# Reshaping a helical minibinder against FliT

The starting design is a 69-residue minibinder that lays two helices against the flagellar protein FliT from Eubacteriales.

Target sequence: MEELTKAYKEISLELITRLENGELDTIEKLLDNRQEILNQEILNEESNKKRFKDILVKQGILEIDNNINNLLNENIIKVKNEIREHKMSKQANNSYINFNKNKLNIFNEKV

Starting design: PSERERRREEGREIIREMDEAARQAERDKIRELKAAGLDMDDPRVRRFLRLYMFHVKQVLSMIMLDMLN

Co-folded model of the target and the binder:
Amino acid sequence: MEELTKAYKEISLELITRLENGELDTIEKLLDNRQEILNQEILNEESNKKRFKDILVKQGILEIDNNINNLLNENIIKVKNEIREHKMSKQANNSYINFNKNKLNIFNEKV
Amino acid sequence: PSERERRREEGREIIREMDEAARQAERDKIRELKAAGLDMDDPRVRRFLRLYMFHVKQVLSMIMLDMLN
């Protein structure tokens, strides 16, 4: 029991570190290992599952998970912004090529 | 089947159901990201989707641990 809750928390704190440093390539293995701990507890018919969760909650896992969730959401927002900036750069280049023609009529075409 | 085998099979079914729920959440998230104009073939988008699925499964797992006591 204590070994599994300790491992779960340690992986979760490492996830925060990796996410804060932008080291996203290594976090899938960490997430998989963390989920395996949960699956082991779900499958263990002799486990006191509520006590396992209660120990994690007492150790602050809810705040840790909220931080992880926020960092994941920041990642996709960053990706959305990078894609939007690429589209804006492409549109500006096309406008320059057309040399101030009726920009609204010319650039208002759909896909 | 013994009661121990029955409980273990119940756990496997719960894990299978959580995986299915995560895949449904992924389909819904894909629909959302497409509406936002994101390319589903972009490796950064695909990585986010995988991470999102882990998050969904983790949330469901914590709920199930409360219920399965």

The binder's second helix supplies most of the interface. Its Phe48, Leu51, Phe54, Met62 and Leu65 rest on hydrophobic side chains of the target's helices, while its His55, Gln58 and Ser61 form hydrogen bonds. From the first helix, Ile15 meets target Ile42 and Leu43, and Arg4 and Arg8 pair with Glu45 in a target loop.

All structures and binding outcomes here are computed predictions, not measurements. Each design adds mutations to the template, the best design so far. Mutations always refer to the binder.

## Design 1

Q: What does M62W/D66Q/L68D do at the binder's C-terminal end?

A: It scores below the template. The bulky Trp62 trades target Leu56 for Ile61 and Leu62. Gln66 gives up the salt bridge to target Lys53, which instead shares a backbone hydrogen bond with the new Asp68. The whole binder also shifts, making blame hard to assign.

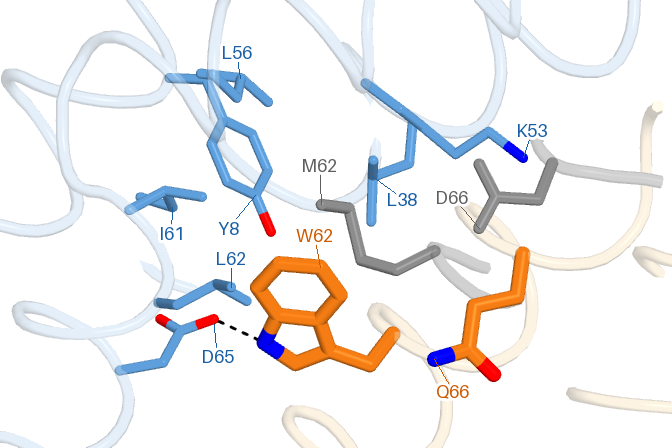
M62W and D66Q near target Lys53, Leu56, Ile61 and Leu62, with old side chains gray, new ones orange and target residues blue. Throughout, dashed lines are the polar contacts of just the one model drawn; only those that persist from model to model count as bonds in the text.

## Design 2

Q: How does E17A/D19E/L65F fare?

A: The result is a predicted loss. Binder positions 17 and 19 make no lasting contact before or after. Phe65 keeps the leucine's partners and adds target Leu38 and Lys53, while binder Gln58 loses its hydrogen bond to target Tyr8. Extra packing does not guarantee improvement.

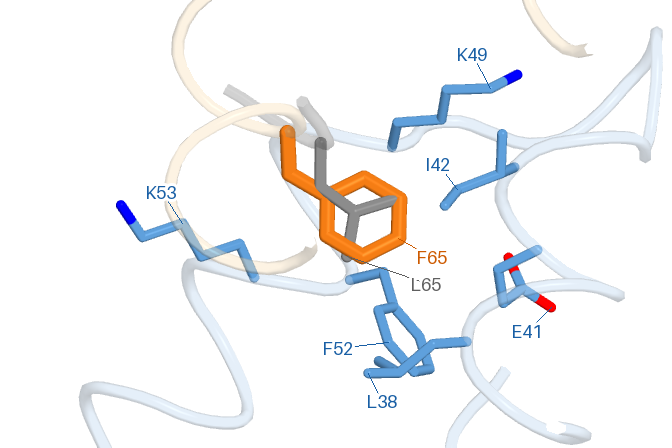
L65F among target Leu38, Ile42, Phe52 and Lys53.

## Design 3

Q: What follows from F54A/Q58H/S61A, along the second helix?

A: A weaker binder is expected. Ala54 still reaches target Leu31 but not Asp32, and Ala61 lacks the hydroxyl that bonded to target Gln35. His58 preserves the glutamine's hydrogen bonds to target Tyr8 and Asp65. The trimmed contacts may matter, but no mutation is tested alone.

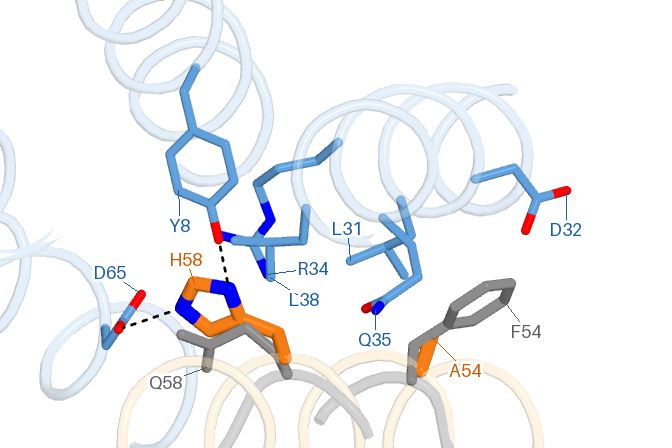
Q58H and F54A beside target Tyr8, Leu31, Asp32 and Asp65.

## Design 4

Q: What about the same histidine within R47L/K57R/Q58H?

A: This scores below the template. Leu47 stays against target Leu24 but, being uncharged, loses the salt bridge to Asp25. Arg57 only grazes target Gln35, as the lysine did. His58 retains the hydrogen bonds but no longer leans on target Arg34.

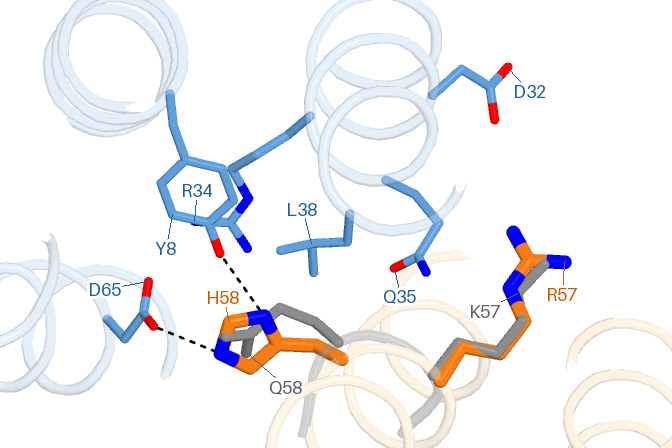
Q58H and K57R near target Tyr8, Arg34, Gln35 and Asp65.

## Design 5

Q: Where does F48E/M62W/L68D land?

A: Far below the template. Glu48 and Asp68 gain salt bridges to target Lys80 and Lys49, respectively, and Trp62 leaves target Leu56 for Tyr8, Leu38 and Lys53. A carboxylate against hydrophobic target Ile76 may explain why the drop exceeds that of design 1, although the two also differ at binder position 66.

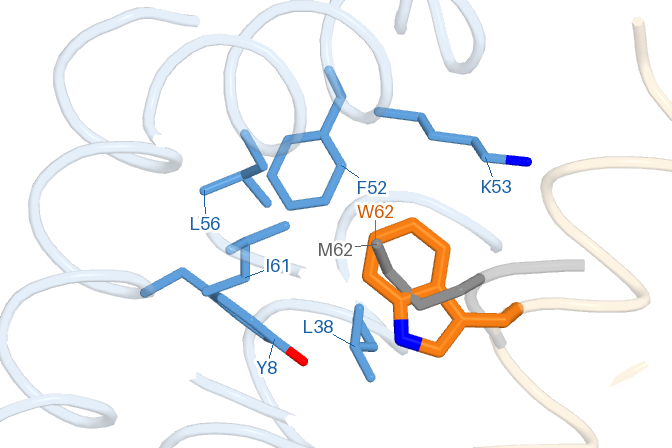
M62W among target Tyr8, Leu38, Lys53 and Leu56.

## Design 6

Q: I15V/L33P/F54L alters both helices. What happens?

A: The predicted loss is large. The shorter Val15 lets go of target Asn39, Ile42 and Leu43, and Leu54 keeps target Leu31 but loses Asp32. Pro33 replaces a leucine that only brushed target Ile76. Proline lacks the backbone hydrogen a helix needs, so it may distort the first helix, consistent with the binder's changed position.

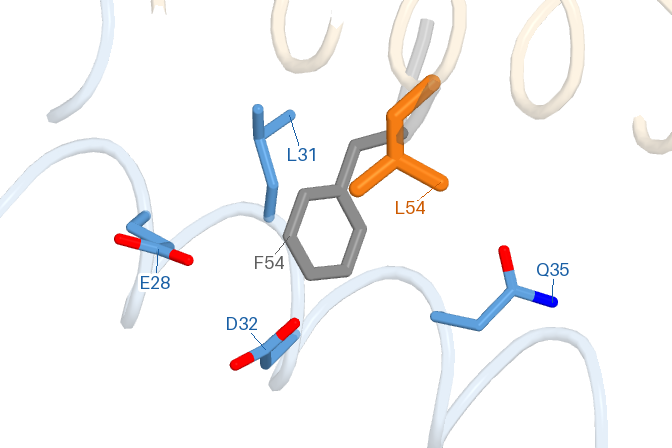
F54L beside target Leu31 and Asp32.

## Design 7

Q: How does D19E/R31A/Q58H compare?

A: It scores level with the template. Binder positions 19 and 31 remain off the interface, and His58 again bonds to target Tyr8 and Asp65. Histidine thus seems an acceptable substitute for glutamine. Binder Arg4 and Arg7 release target Glu45 with no evident net cost.

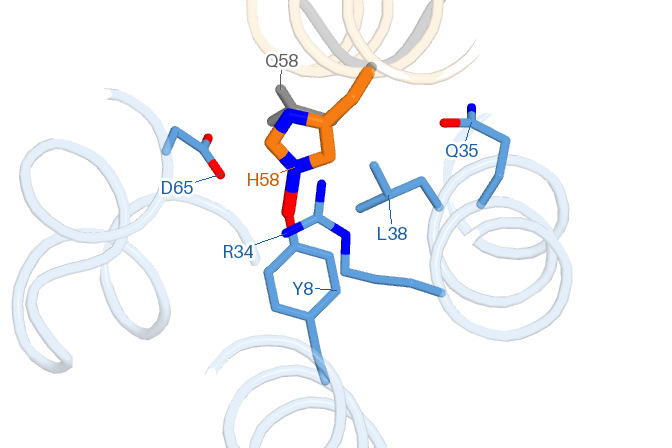
Q58H with target Tyr8, Arg34, Leu38 and Asp65.

## Design 8

Q: What is the effect of R4K/I14N/F48A?

A: Predicted binding hardly changes. Lys4 loses the salt bridge to target Glu45, and Asn14, like the isoleucine, only skims target Ile42. Little Ala48 touches target Ile76 and now Val79, suggesting that an aromatic ring is optional here.

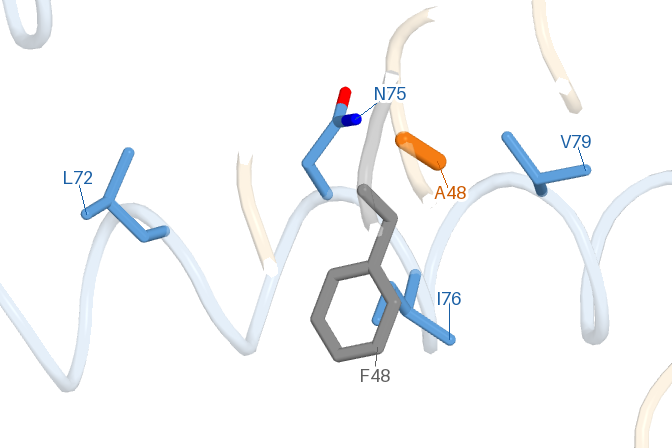
F48A near target Ile76 and Val79.

## Design 9

Q: What comes of combining familiar mutations as F54A/Q58H/L65F?

A: It is expected to be a weaker binder. Ala54 drops target Asp32, while His58 adds packing against target Tyr8 and Asp65, and Phe65 against target Leu38 and Lys53. As in design 3, binder His55 loses its hydrogen bond to target Asn69, but the contacts offer no clear cause.

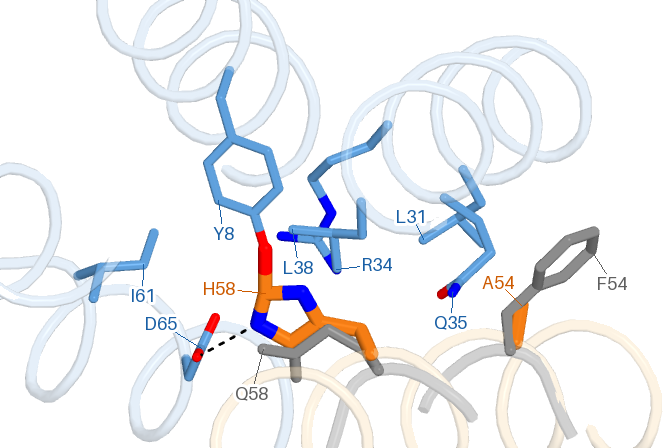
Q58H and F54A near target Tyr8, Leu31, Arg34 and Asp65.

## Design 10

Q: D42G/S61D/D66N redistributes negative charge. With what result?

A: There is no clear predicted gain or loss. Gly42 removes a faint loop contact with target Ile83, and Asp61 loses the hydrogen bond to target Gln35. Asn66 touches target Lys53 without a salt bridge. New contacts, including binder Lys29 to target Asn73, may compensate.

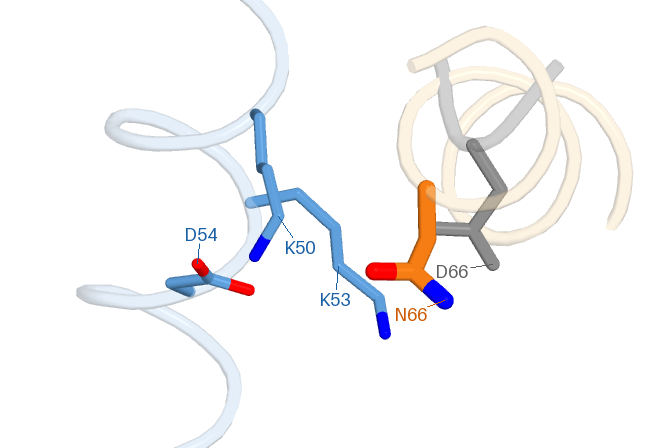
D66N beside target Lys50, Lys53 and Asp54.

## Design 11

Q: How are the larger side chains of F54Y/M62R/L65F received?

A: The design scores about even with the template. Tyr54 adds a hydrogen bond to target Asp32, Arg62 leaves target Leu56 for Ile61 and a salt bridge with Asp65, and Phe65 stays against target Phe52. Hydrogen bonds lost by binder His55 and Gln58 may offset the additions.

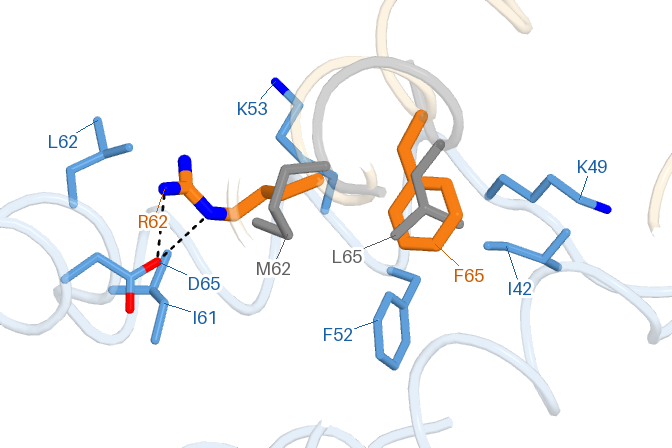
L65F and M62R near target Ile42, Phe52, Ile61 and Asp65.

## Design 12

Q: What does R12A/H55N/L68E bring?

A: A predicted loss. Ala12 cannot reach target Leu43, Asn55 switches from target Asn69 to Arg34 and Leu72, and the binder moves. Glu68 leaves target Lys49 and sits near Glu46, where repulsion between like charges plausibly contributes.

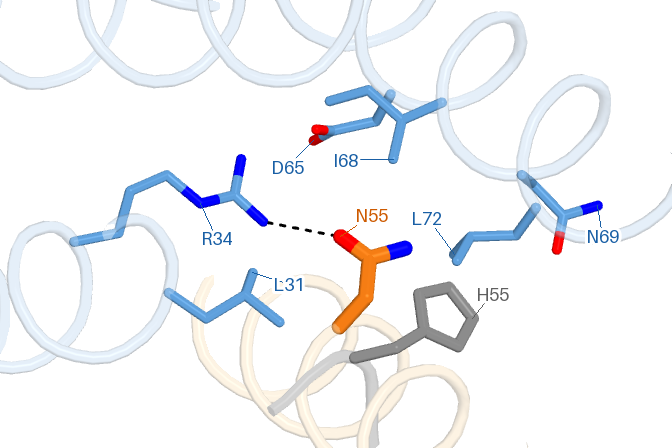
H55N among target Arg34, Asn69 and Leu72.

## Design 13

Q: Where does R7S/R47L/L65F stand?

A: Roughly level with the template. Ser7 all but loses target Glu45, Leu47 exchanges the salt bridge with target Asp25 for packing on Ile27, and Phe65 again adds target Leu38 and Lys53. The extra hydrophobic contact may balance the polar losses.

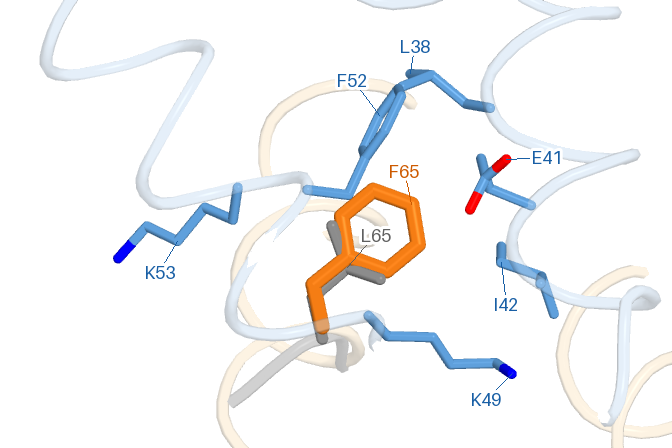
L65F near target Leu38, Phe52 and Lys53, with the old binder laid onto the new pose.

## Design 14

Q: What should we expect from L33W/R44K/L65D?

A: Binding is predicted to stay much the same. Trp33 settles on target Ile76, and Lys44 loses the salt bridge to target Glu82. Asp65 abandons the hydrophobic patch around target Ile42 and Phe52 to pair with Lys53. The binder repositions, which may help it absorb these changes.

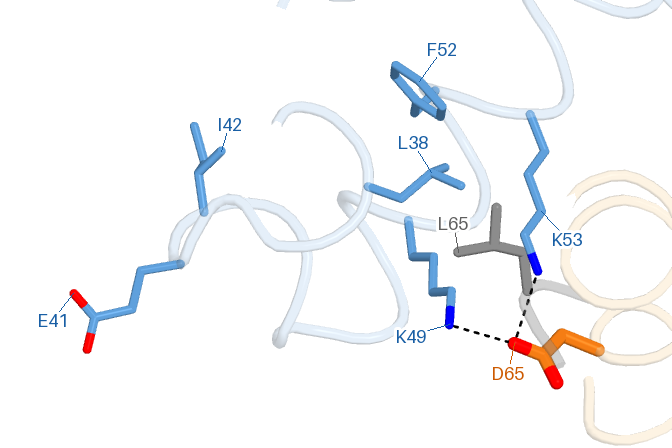
L65D beside target Ile42, Phe52 and Lys53.

## Design 15

Q: R8K/L51F/L65M keeps each residue's broad character. How does it score?

A: About the same as the template. Lys8 loses the salt bridge to target Glu45. Phe51 keeps target Ile27, Leu31 and Leu72 and adds Glu28, while Met65 swaps target Ile42 for Leu38. Both hydrophobic sites appear to tolerate different shapes.

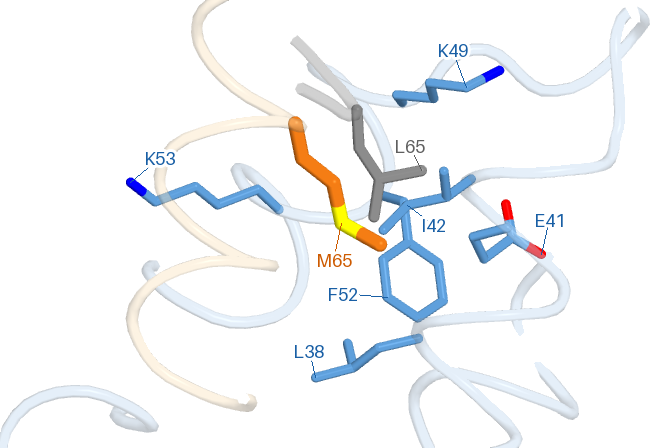
L65M among target Leu38, Ile42 and Phe52.

## Design 16

Q: What happens with F54A/M62R/L68M?

A: It scores above the template and replaces it, so all three mutations carry forward. Arg62 lies along target Leu56 and Ile61 and forms a salt bridge with Asp65, suiting a site that is both greasy and acidic. Flexible Met68 keeps target Lys49 and reaches Ile42. Ala54 retains only target Leu31. Since F54A and M62R appeared earlier without a gain, Met68 or the combination may be responsible.

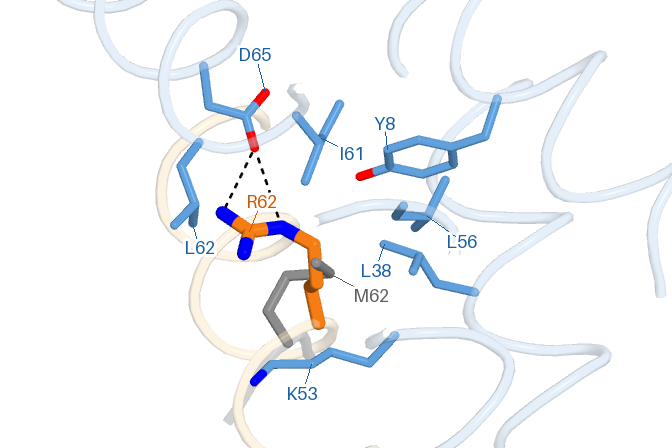
M62R with target Leu56, Ile61 and Asp65.

## Design 17

Q: On this new template, how does R50F/Q58H/D66E do?

A: It is expected to bind more weakly. Phe50 and Glu66 still touch target Glu28 and Lys53, respectively, but both salt bridges disappear. In this template, binder Gln58 bonds to target Arg34 and the Leu31 backbone; His58 bonds to target Tyr8 instead. Together, the lost polar links may account for the decline.

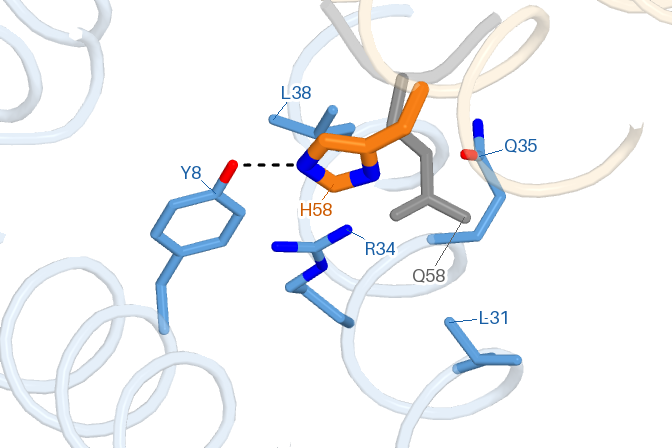
Q58H near target Tyr8, Leu31 and Arg34.

## Design 18

Q: And what of R7S/H55K/Q58H?

A: This is a predicted gain, and it becomes the template with all three mutations. The binder shifts: Lys55 bonds to target Asn73 and rests on Ile76. His58 takes over the site that binder His55 held, bonding to target Arg34 and the Asp65 backbone and lying against Ile68, Asn69 and Leu72. Ser7 loses the arginine's bond to the target Glu45 backbone. Q58H accompanied no earlier gain, so it may work jointly with Lys55.

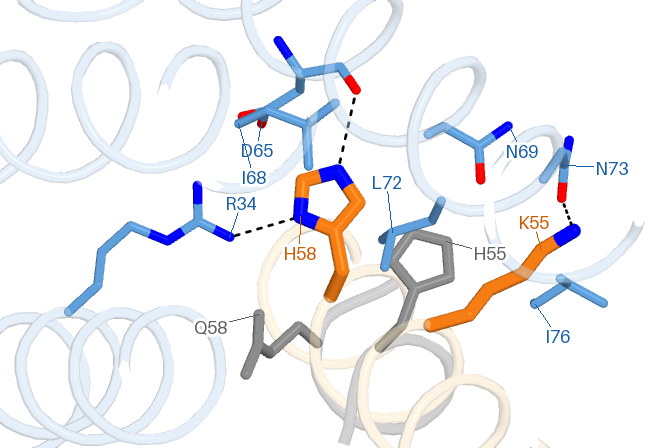
Q58H and H55K near target Arg34, Asp65, Asn73 and Ile76, with the old binder laid onto the new pose.

## Design 19

Q: How does R8K/R12V/F48I compare with that template?

A: It scores about the same, and the template stays. Lys8 touches target Glu45 but loses the salt bridge and the bond to the Leu43 backbone. Val12 maintains contact with target Leu43, and Ile48 keeps target Val79 and Lys80 while losing Ile76. Smaller hydrophobic residues seem adequate at both positions.

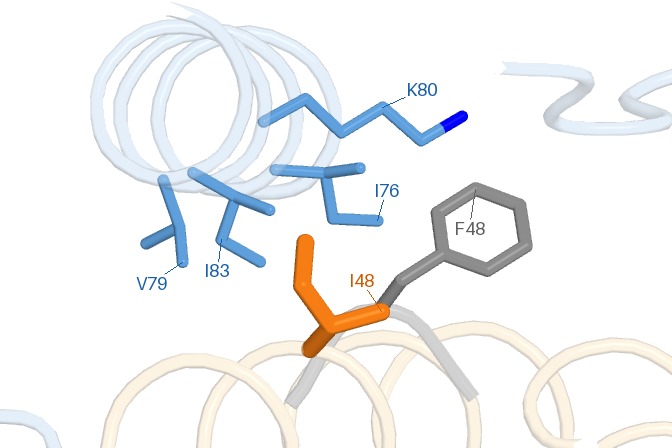
F48I beside target Ile76, Val79 and Lys80.

## What FliT wants from a binder

Design 18 is the best overall. It carries R7S/F54A/H55K/Q58H/M62R/L68M and scores far above the starting design, with a confidently predicted interface.

Final design: PSERERSREEGREIIREMDEAARQAERDKIRELKAAGLDMDDPRVRRFLRLYMAKVKHVLSRIMLDMMN

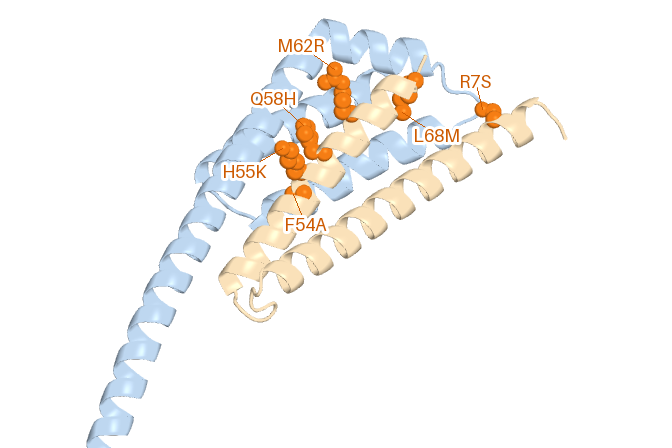
The final complex, with the target pale blue, the binder pale orange and side chains that differ from the start as orange spheres.

The predictions favor a binder helix with hydrophobic groups toward both ends. Binder Phe48 and Leu51 cover the region around target Ile76, while binder Met64, Leu65 and Met68 cover the patch formed by target Leu38, Ile42 and Phe52. The first helix adds Ile14 and Ile15 against target Ile42.

In between, they favor hydrogen-bonding side chains: binder Lys55 for target Asn73, and binder His58 and Ser61 for target Arg34. Positive binder residues meet the acidic surroundings, with Arg50 at target Asp25 and Glu28, and Arg8 at target Glu45. Binder Ala54 and Arg62 arrive with a gain but hold no steady contact in the final pose, so their roles remain uncertain.

The predictions disfavor designs with proline inside the first helix alongside a shortened position 15, glutamate at binder position 48, or tryptophan at 62. Every design with an acid at binder position 68 also scores below its template. Each warning comes from combined mutations, but together they point toward intact helices, uncharged side chains at positions 48 and 68, and polar partners across the middle of the interface.